# Mutating a nanobody against a hexapeptide repeat protein

The starting design is a 121-residue nanobody whose three CDR loops rest against strands and loops of a bacterial transferase hexapeptide repeat protein from Eubacteriales. All structures and binding effects here are predicted, not measured.

Target: MFFVHRVLINARRIVITAYYRFVYRDRFVYGQHFKFRGNFKLYIEPTGRVEFGDNCFVNNYFSATSIKKIKIGNDCIFGEGVKIYDHNHKYSEKNAGISIHSQGFTSKEVSIGNNCWIASNVTILAGVHIGDNCVIGANCLIYKDVPAGSVIKHKEELMGGIQ

Starting nanobody: DVQLQESGGGSVQAGGSLTLSCTASGLDFKPTLMGWYRQAPGKERELIATIFTGDKISYKDSVQGRFIITRDNTGDNTKSTVTLQMNRLKPEDTAVYYCNTENLWTGKETWGQGTRVTVSS

Structure prediction before any mutation:
């Protein structure tokens, strides 16, 4: 039972990898021993690029959308539901009355160094640079650079609570 | 389920030192982030130190350079002990200190019962 299930998981990964390599070509690059589980989603615009280094593991429901560049180093581990974006929709007062979707994007590269653990449900926003050897705790929203060797934990703040 | 046993704490004069200890059992080889929070009277609980491995550590600025967190995994990796060495203690360090674990796959946290530290001026 477990052997057949593991074989099917590996076969699916190989097929999905081949599909993304065919569609995205040199815009999707990965190193040796790159592995991912189910629902691995890449959305790479013609101007975008997503790179993974060696020995990276990506758990279920990973999503990366790139119009500039997302670069991930070696030996990184991603929990379930991690999302990475290297862009945001534009909105300005000059364009008031025009749909936000029609106003285009701002973009800045995202980088993650080597030997990082990005825990479950982490979202990484445009322009963020995460150094080597970081641990990003579950449910974090990362919108600023993270120095190498950092451990970041999520903090909830409940507004309007009862005393 | 993860179980936490805290020890240490007590009263000390300003400038003194204390060591807090926390042993987590039931980790089941899961990647676990461990750390210490504190809550002073009338204030929100704040994260002061976290550790994943010996070289993956973060401190709150107010304790950087005074507090030292270390972690030792014992036995067959089903237990971990985290130690917080608190040096050059100040009255504003007076608080209840809580050990915390976070499972990095699920985000599930476990909290210790709290250990009181009192620093007299």
């Amino acid at each position: 039972m477990f052997f057949v299930h593991r074989v099917l998981i590996n076969a699916r990964r190989i097929v999905i990898t081949a599909y993304y390599r065919f569609v995205y070509r040199d815009r999707f690059v990965y190193g040796q021993h790159f592995k991912f589980r189910g629902n691995f989603k890449l959305y790479i615009e013609p101007t975008g690029r997503v790179e993974f280094g060696d020995n990276c593991f990506v758990n279920n429901y990973f999503s990366a959308t790139s119009i500039k560049k997302i670069k991930i180093g070696n030996d990184c581990i991603f929990g379930e539901g991690v999302k990475i974006y290297d862009h945001n929709h534009k909105y300005s007062e000059k364009n008031a009355g025009i749909s936000i979707h029609s106003q285009g994007f701002t973009s800045k590269e995202v980088s993650i160094g080597n030997n990082c653990w990005i825990a479950s449900n982490v979202t990484i926003l445009a322009g963020v640079h995460i150094g080597d050897n970081c641990v990003i705790g579950a449910n974090c929203l990362i919108y600023k650079d993270v120095p190498a060797g950092s451990v970041i934990k999520h903090k909830e703040e409940l507004m309007g609570g009862i005393q | 389920d993860v179980q936490l046993q805290e020890s240490g704490g007590g009263s000390v004069q300003a400038g003194g030192s204390l060591t807090l200890s926390c042993t987590a059992s039931g980790l089941d080889f899961k990647p676990t982030l461990m750390g210490w929070y504190r809550q002073a009277p009338g204030k929100e609980r704040e994260l002061i130190a976290t550790i994943f491995t010996g070289d993956k550590i973060s401190y709150k600025d107010s304790v950087q350079g005074r507090f030292i967190i270390t972690r030792d995994n014992t036995g067959d990796n089903t237990k971990s002990t985290v130690t917080l060495q608190m040096n050059r203690l100040k009255p504003e360090d007076t608080a209840v200190y809580y050990c915390n674990t976070e499972n990095l796959w699920t985000g599930k946290e476990t909290w210790g019962q709290g250990t009181r530290v009192t620093v007299s001026s």

Numbering runs sequentially along each chain, without an antibody scheme. The binder's CDR3 covers the target's Trp117 and pairs two glutamates with its Lys153, while CDR2 lies along its Val135 and Val151. Each mutant is built on, and compared with, the best design so far: the incumbent.

## I57F, E102Q, W105I, G107N

In CDR3, Glu102 forms a salt bridge with target Lys153, and Trp105 packs against target Phe57, Ile77 and Trp117. Binder Ile57 and Gly107 only graze the surface. What happens when all four change?

The mutant ranks worse and has no reliable pose. Losing both a charge and a broad ring may be responsible.

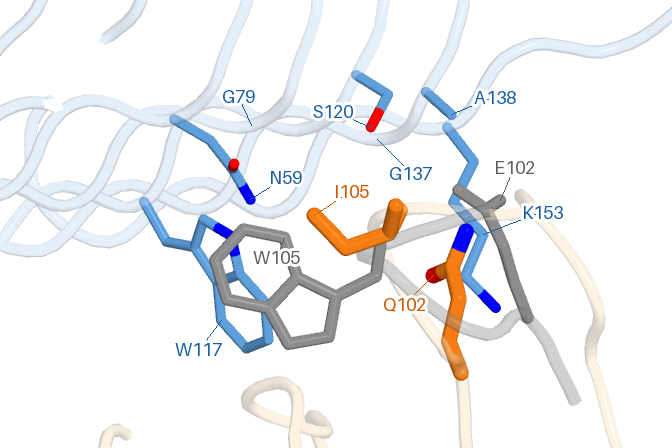
W105I and E102Q near target Trp117 and Lys153, with old side chains gray, new ones orange and target residues blue. Here and below, any dashes link polar atoms that lie close in one sampled model; some don't hold up in repeat predictions, and the text doesn't count them.

## E109P

CDR3's Glu109 also pairs with target Lys153. How does proline fare here?

Predicted affinity is lower, and the binding position is uncertain. Proline removes the charge and restricts the backbone; either could explain the drop.

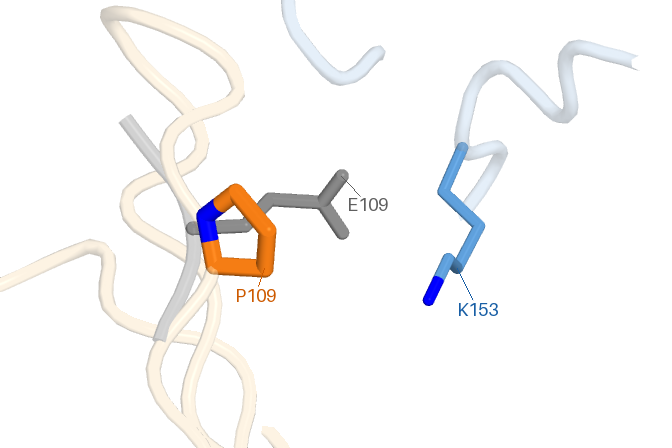
E109P beside target Lys153.

## T50M, K56H, S58F, L104H

In CDR2, Thr50 and Ser58 contact target Val151, and Lys56 lies against target Asn133 and Val135. CDR3's Leu104 packs on target Trp117, Ala119 and Val135. What do these replacements do?

They rank worse together, with no dependable placement. Phenylalanine cannot make serine's hydrogen bond to the Val151 backbone, and histidine may be too polar for leucine's site.

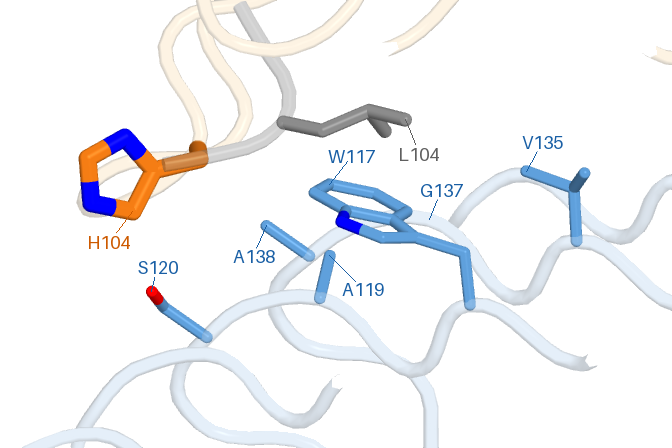
L104H near target Trp117, Ala119 and Val135.

## P31I, I57T, S58N, W105F

CDR1's Pro31 and CDR3's Trp105 both touch target Trp117, while binder Ser58 bonds to the Val151 backbone and Ile57 skims past. How does this set compare?

Predicted affinity is lower, and the pose is unresolved. Phenylalanine may cover too little of tryptophan's site, but no mutation is isolated.

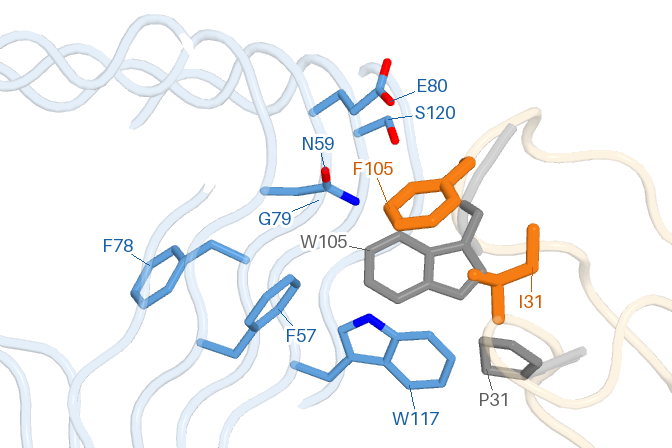
W105F and P31I near target Phe57 and Trp117.

## K30R, D55R

CDR1's Lys30 has no steady contact, and CDR2's Asp55 just brushes target Gly149. What follows from two arginines?

The pair ranks worse and cannot be placed reliably. Such sparse starting contacts do not explain why.

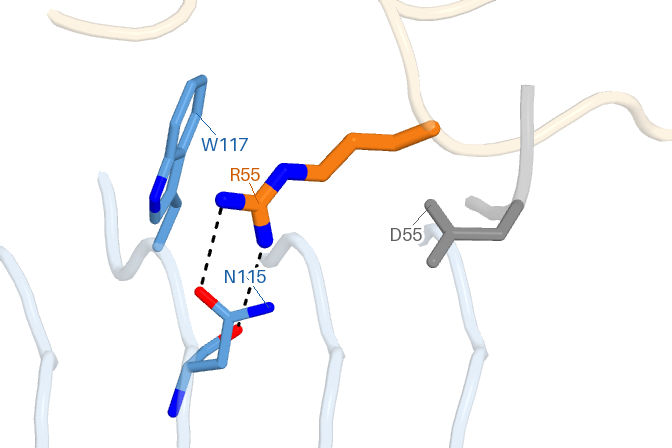
D55R with target Asn115 and Trp117.

## D55S, E102S, L104G, G107T

Binder Glu102 bonds to target Lys153 and the Ala138 backbone, and Leu104 covers the patch around target Trp117. Binder Asp55 and Gly107 are peripheral. What is the combined effect?

Predicted affinity is lower, with no clear pose. Removing a salt bridge and a hydrophobic side chain together is a plausible cause.

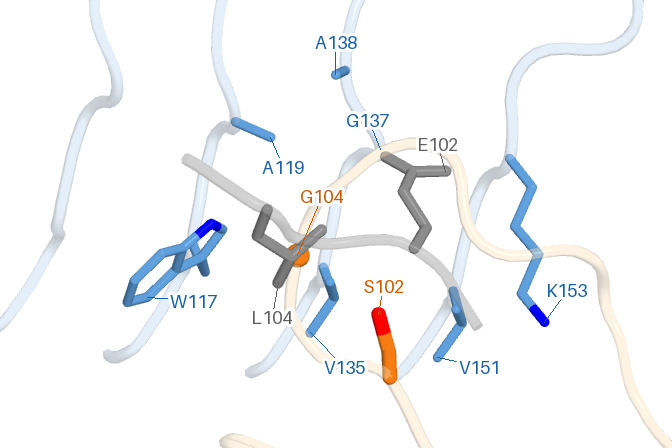
L104G and E102S near target Trp117, Val135 and Lys153.

## P31A

Pro31 in CDR1 rests on target Trp117. What does alanine do there?

This mutant ranks better and becomes the incumbent. Ala31 keeps the contact, although binder Lys56 leaves Val135 and Trp105 loses its backbone bond to target Ser120. The contacts do not explain the gain; perhaps alanine lets the loop settle more easily.

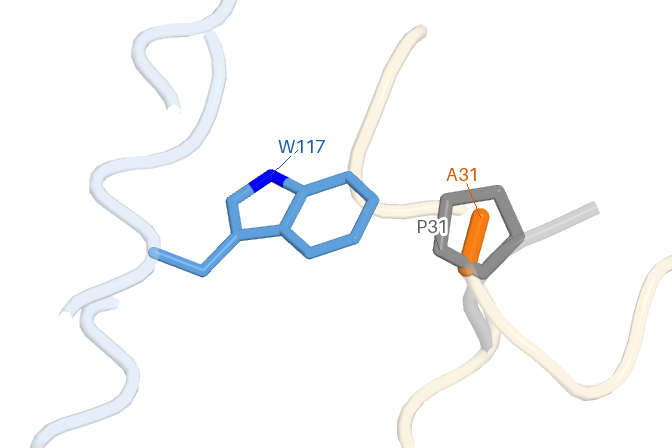
P31A against target Trp117.

## A31G, I57W, S58L, E102D

Binder Ala31 touches target Trp117, Ile57 grazes Val151, Ser58 bonds to that valine's backbone, and Glu102 pairs with Lys153. Where does this combination rank?

It ranks far worse, without a trustworthy pose. Leucine lacks serine's hydroxyl, and aspartate may fall short of the lysine, though neither is tested alone.

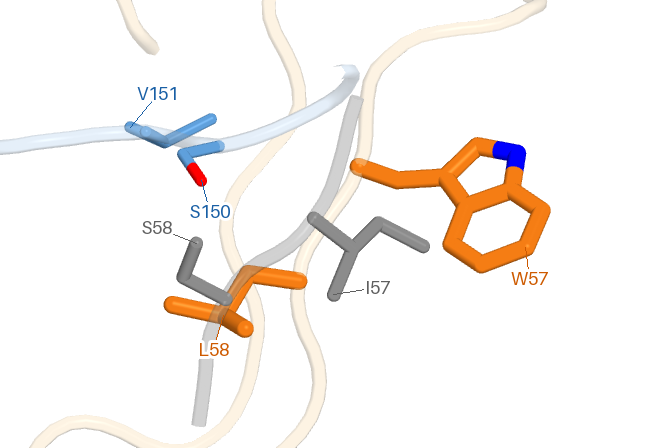
S58L and I57W near target Ser150 and Val151.

## L33M, F52G, K56D, G107S

CDR1's Leu33 packs on target Val151 and Lys153, and CDR2's Phe52 on Trp117 and Val135. Binder Lys56 touches target Asn133, while Gly107 makes only glancing contact. How do these mutations fare?

Predicted affinity is far lower, and the placement is uncertain. Glycine at 52 probably leaves a hydrophobic gap, although the other changes may contribute.

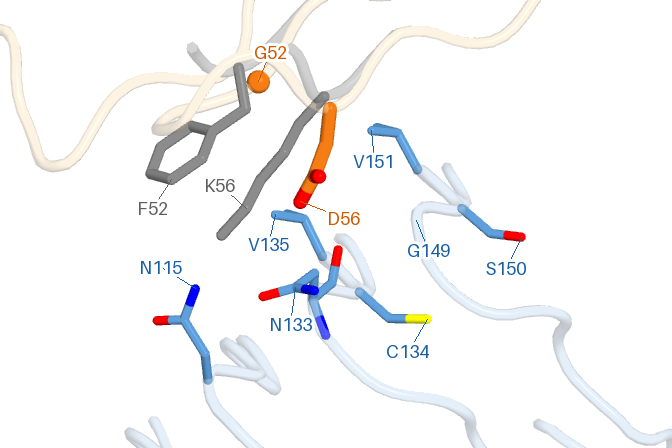
K56D and F52G laid onto the earlier design's pose, near target Asn133 and Val135.

## F29S, F52L, G54A, D55R

Of these binder residues, only Phe52 has steady contacts, with target Trp117 and Val135. What happens with leucine there and three changes away from the contacts?

The mutant ranks about the same, so the incumbent stays. Leu52 keeps only Val135, and Arg55 brushes target Asn133 and Gly149. Binder Leu33 and Thr50 gain packing and framework Tyr37 bonds to target Lys153, possibly offsetting the lost ring.

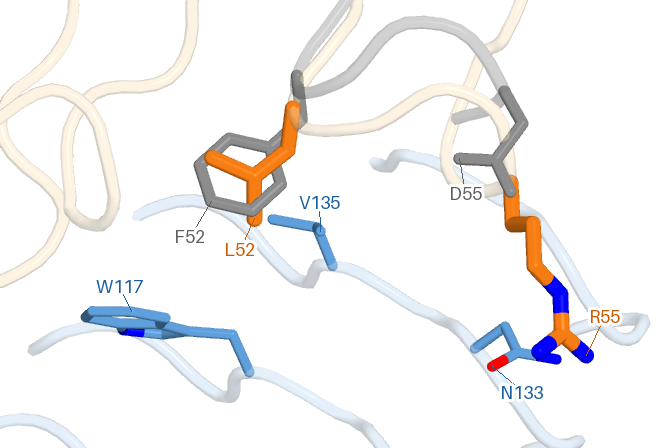
F52L and D55R near target Trp117, Asn133 and Val135.

## L33V, D55R

Binder Leu33 lies on target Val151 and Lys153, while Asp55 has no steady partner. How does this pair perform?

It ranks far worse, and no reliable pose emerges. The previous mutant tolerates Arg55, so the shorter valine may fit poorly in this setting.

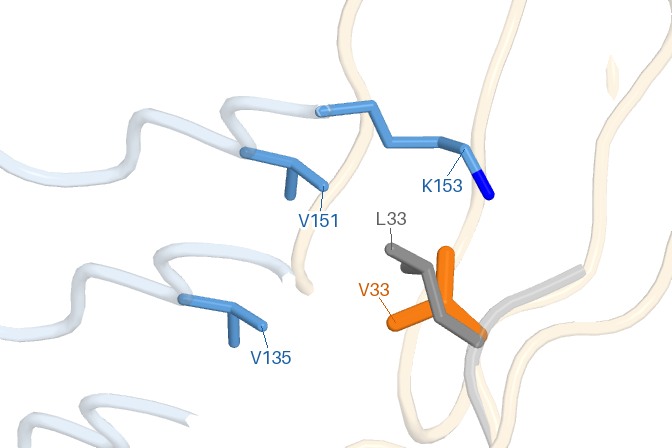
L33V laid onto the earlier design's pose, near target Val151 and Lys153.

## K30R, L33V

Binder Lys30 grazes target Trp117, and Leu33 packs on Val151 and Lys153. What if valine is paired with arginine at 30?

Predicted affinity is again far lower, with the pose in doubt. Val33 is common to both mutants, which strengthens the suspicion against it in this incumbent.

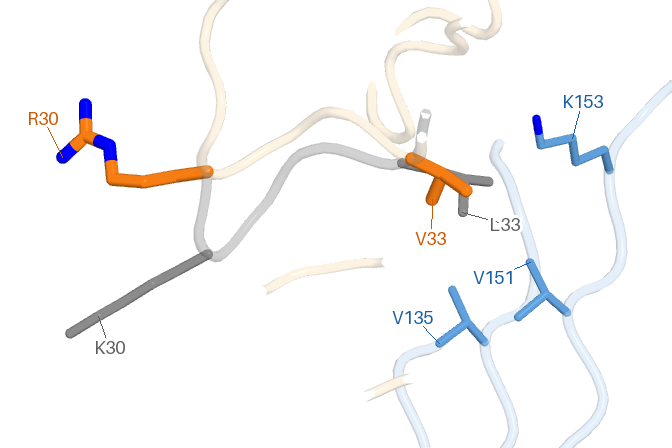
L33V and K30R, with target Val135, Val151 and Lys153.

## K30R

Binder Lys30 only skims target Trp117. What does arginine do alone?

Predicted affinity is essentially unchanged, and the mutation is not kept. Arg30 skims the same ring, and binder Glu44 gains a salt bridge to target Lys155. This suggests that Val33 drives the preceding drop.

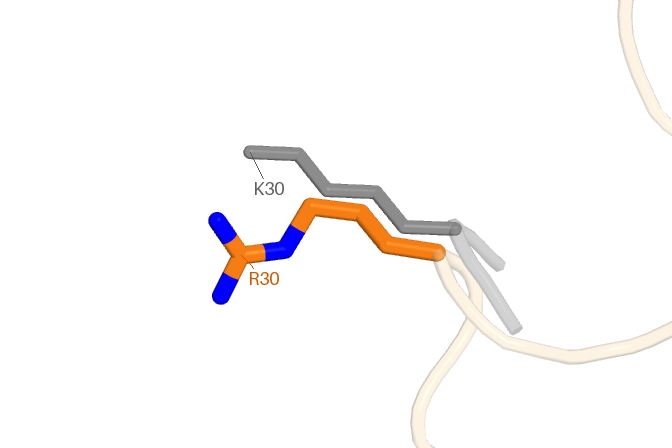
K30R, with no target residue close enough to draw.

## F29A, L33V, G54P, D55R

Binder Leu33 contacts target Val151 and Lys153; Phe29 in CDR1 and Gly54 and Asp55 in CDR2 have no steady partners. How do these four behave together?

The mutant ranks far better, and all four enter the incumbent. Val33 keeps both contacts, and Arg55 brushes target Gly149. Binder Thr50 and Ile57 gain hydrogen bonds to the backbones of target Val151 and Gly149, while CDR3 gives up some contacts.

L33V with D55R alone ranks far worse, so F29A, G54P or both make the difference. Proline may shape CDR2 for backbone pairing, but its effect is not isolated.

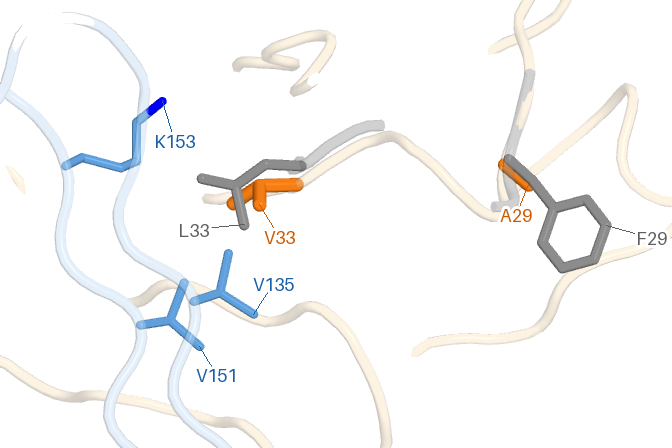
L33V and F29A, with target Val135, Val151 and Lys153.

## K30R, S58G

Binder Lys30 grazes target Trp117, while Ser58 packs on Val151 and bonds to its backbone. What comes of arginine and glycine here?

Predicted affinity is lower. Gly58 hardly reaches Val151, and binder Thr50 also loses its bond there. Since K30R alone was neutral earlier, the missing serine side chain is the likelier cause.

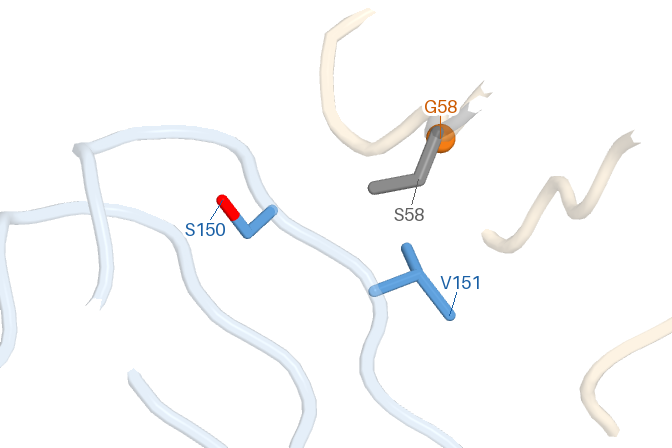
S58G beside target Ser150 and Val151.

## K30R, T53D

Binder Lys30 lightly touches target Trp117, and CDR2's Thr53 has no steady contact. How does this pairing rank?

It ranks better, and both mutations are kept. Arg30 still only grazes the ring, and Asp53 finds no steady partner. Binder Lys56 regains target Val135 but loses a bond to the Asn115 backbone. Asp53 may act indirectly on its loop; the contacts leave the gain unexplained.

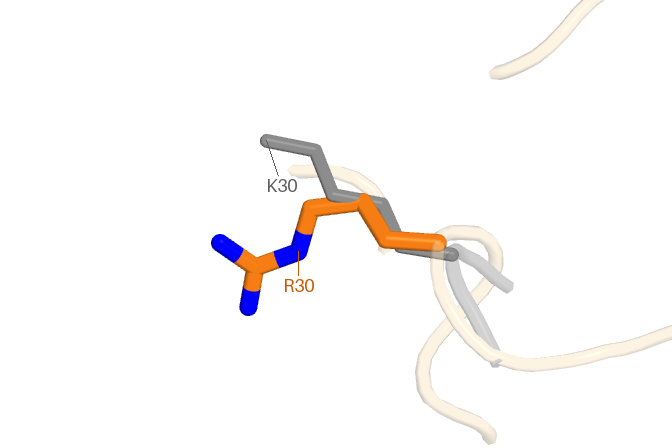
K30R, which has no target residue near enough to show.

## The resulting design

The overall best carries F29A, K30R, P31A, L33V, T53D, G54P and D55R. It ranks far better than the start and has a confidently predicted interface.

Final nanobody: DVQLQESGGGSVQAGGSLTLSCTASGLDARATVMGWYRQAPGKERELIATIFDPRKISYKDSVQGRFIITRDNTGDNTKSTVTLQMNRLKPEDTAVYYCNTENLWTGKETWGQGTRVTVSS

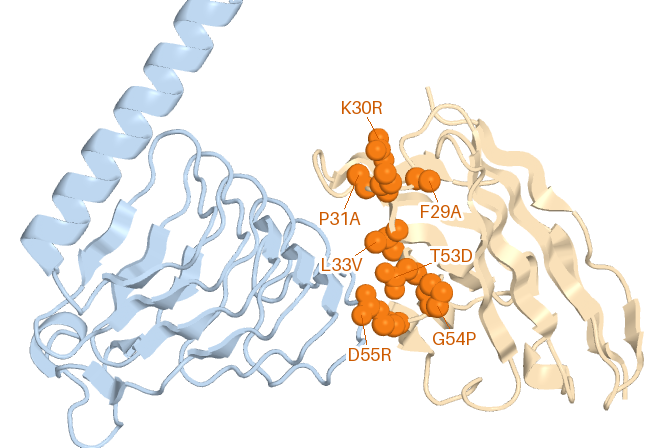
The final complex, with the target pale blue, the binder pale orange and side chains that differ from the start as orange spheres.

## What this target wants

The predictions favor hydrophobic cover for the target's Trp117 and Val135: a small Ala31, with Phe52, Leu104 and Trp105 providing bulk. Leucine at 52 is tolerated in one combination. Target Lys153 is best served by the binder's acidic Glu102 and Glu109, alongside polar Asn100. The target backbone at Gly149 and Val151 suits close pairing with CDR2, including small hydroxyl side chains at 50 and 58.

The predictions disfavor proline at 109 and mutants that replace Glu102, Ser58, Leu104 or Trp105, though those four change only alongside other residues. Gains come from CDR1 and CDR2 positions, many with little direct contact, and they depend on context: Val33 is favored only in the company of Ala29, Pro54 and Arg55.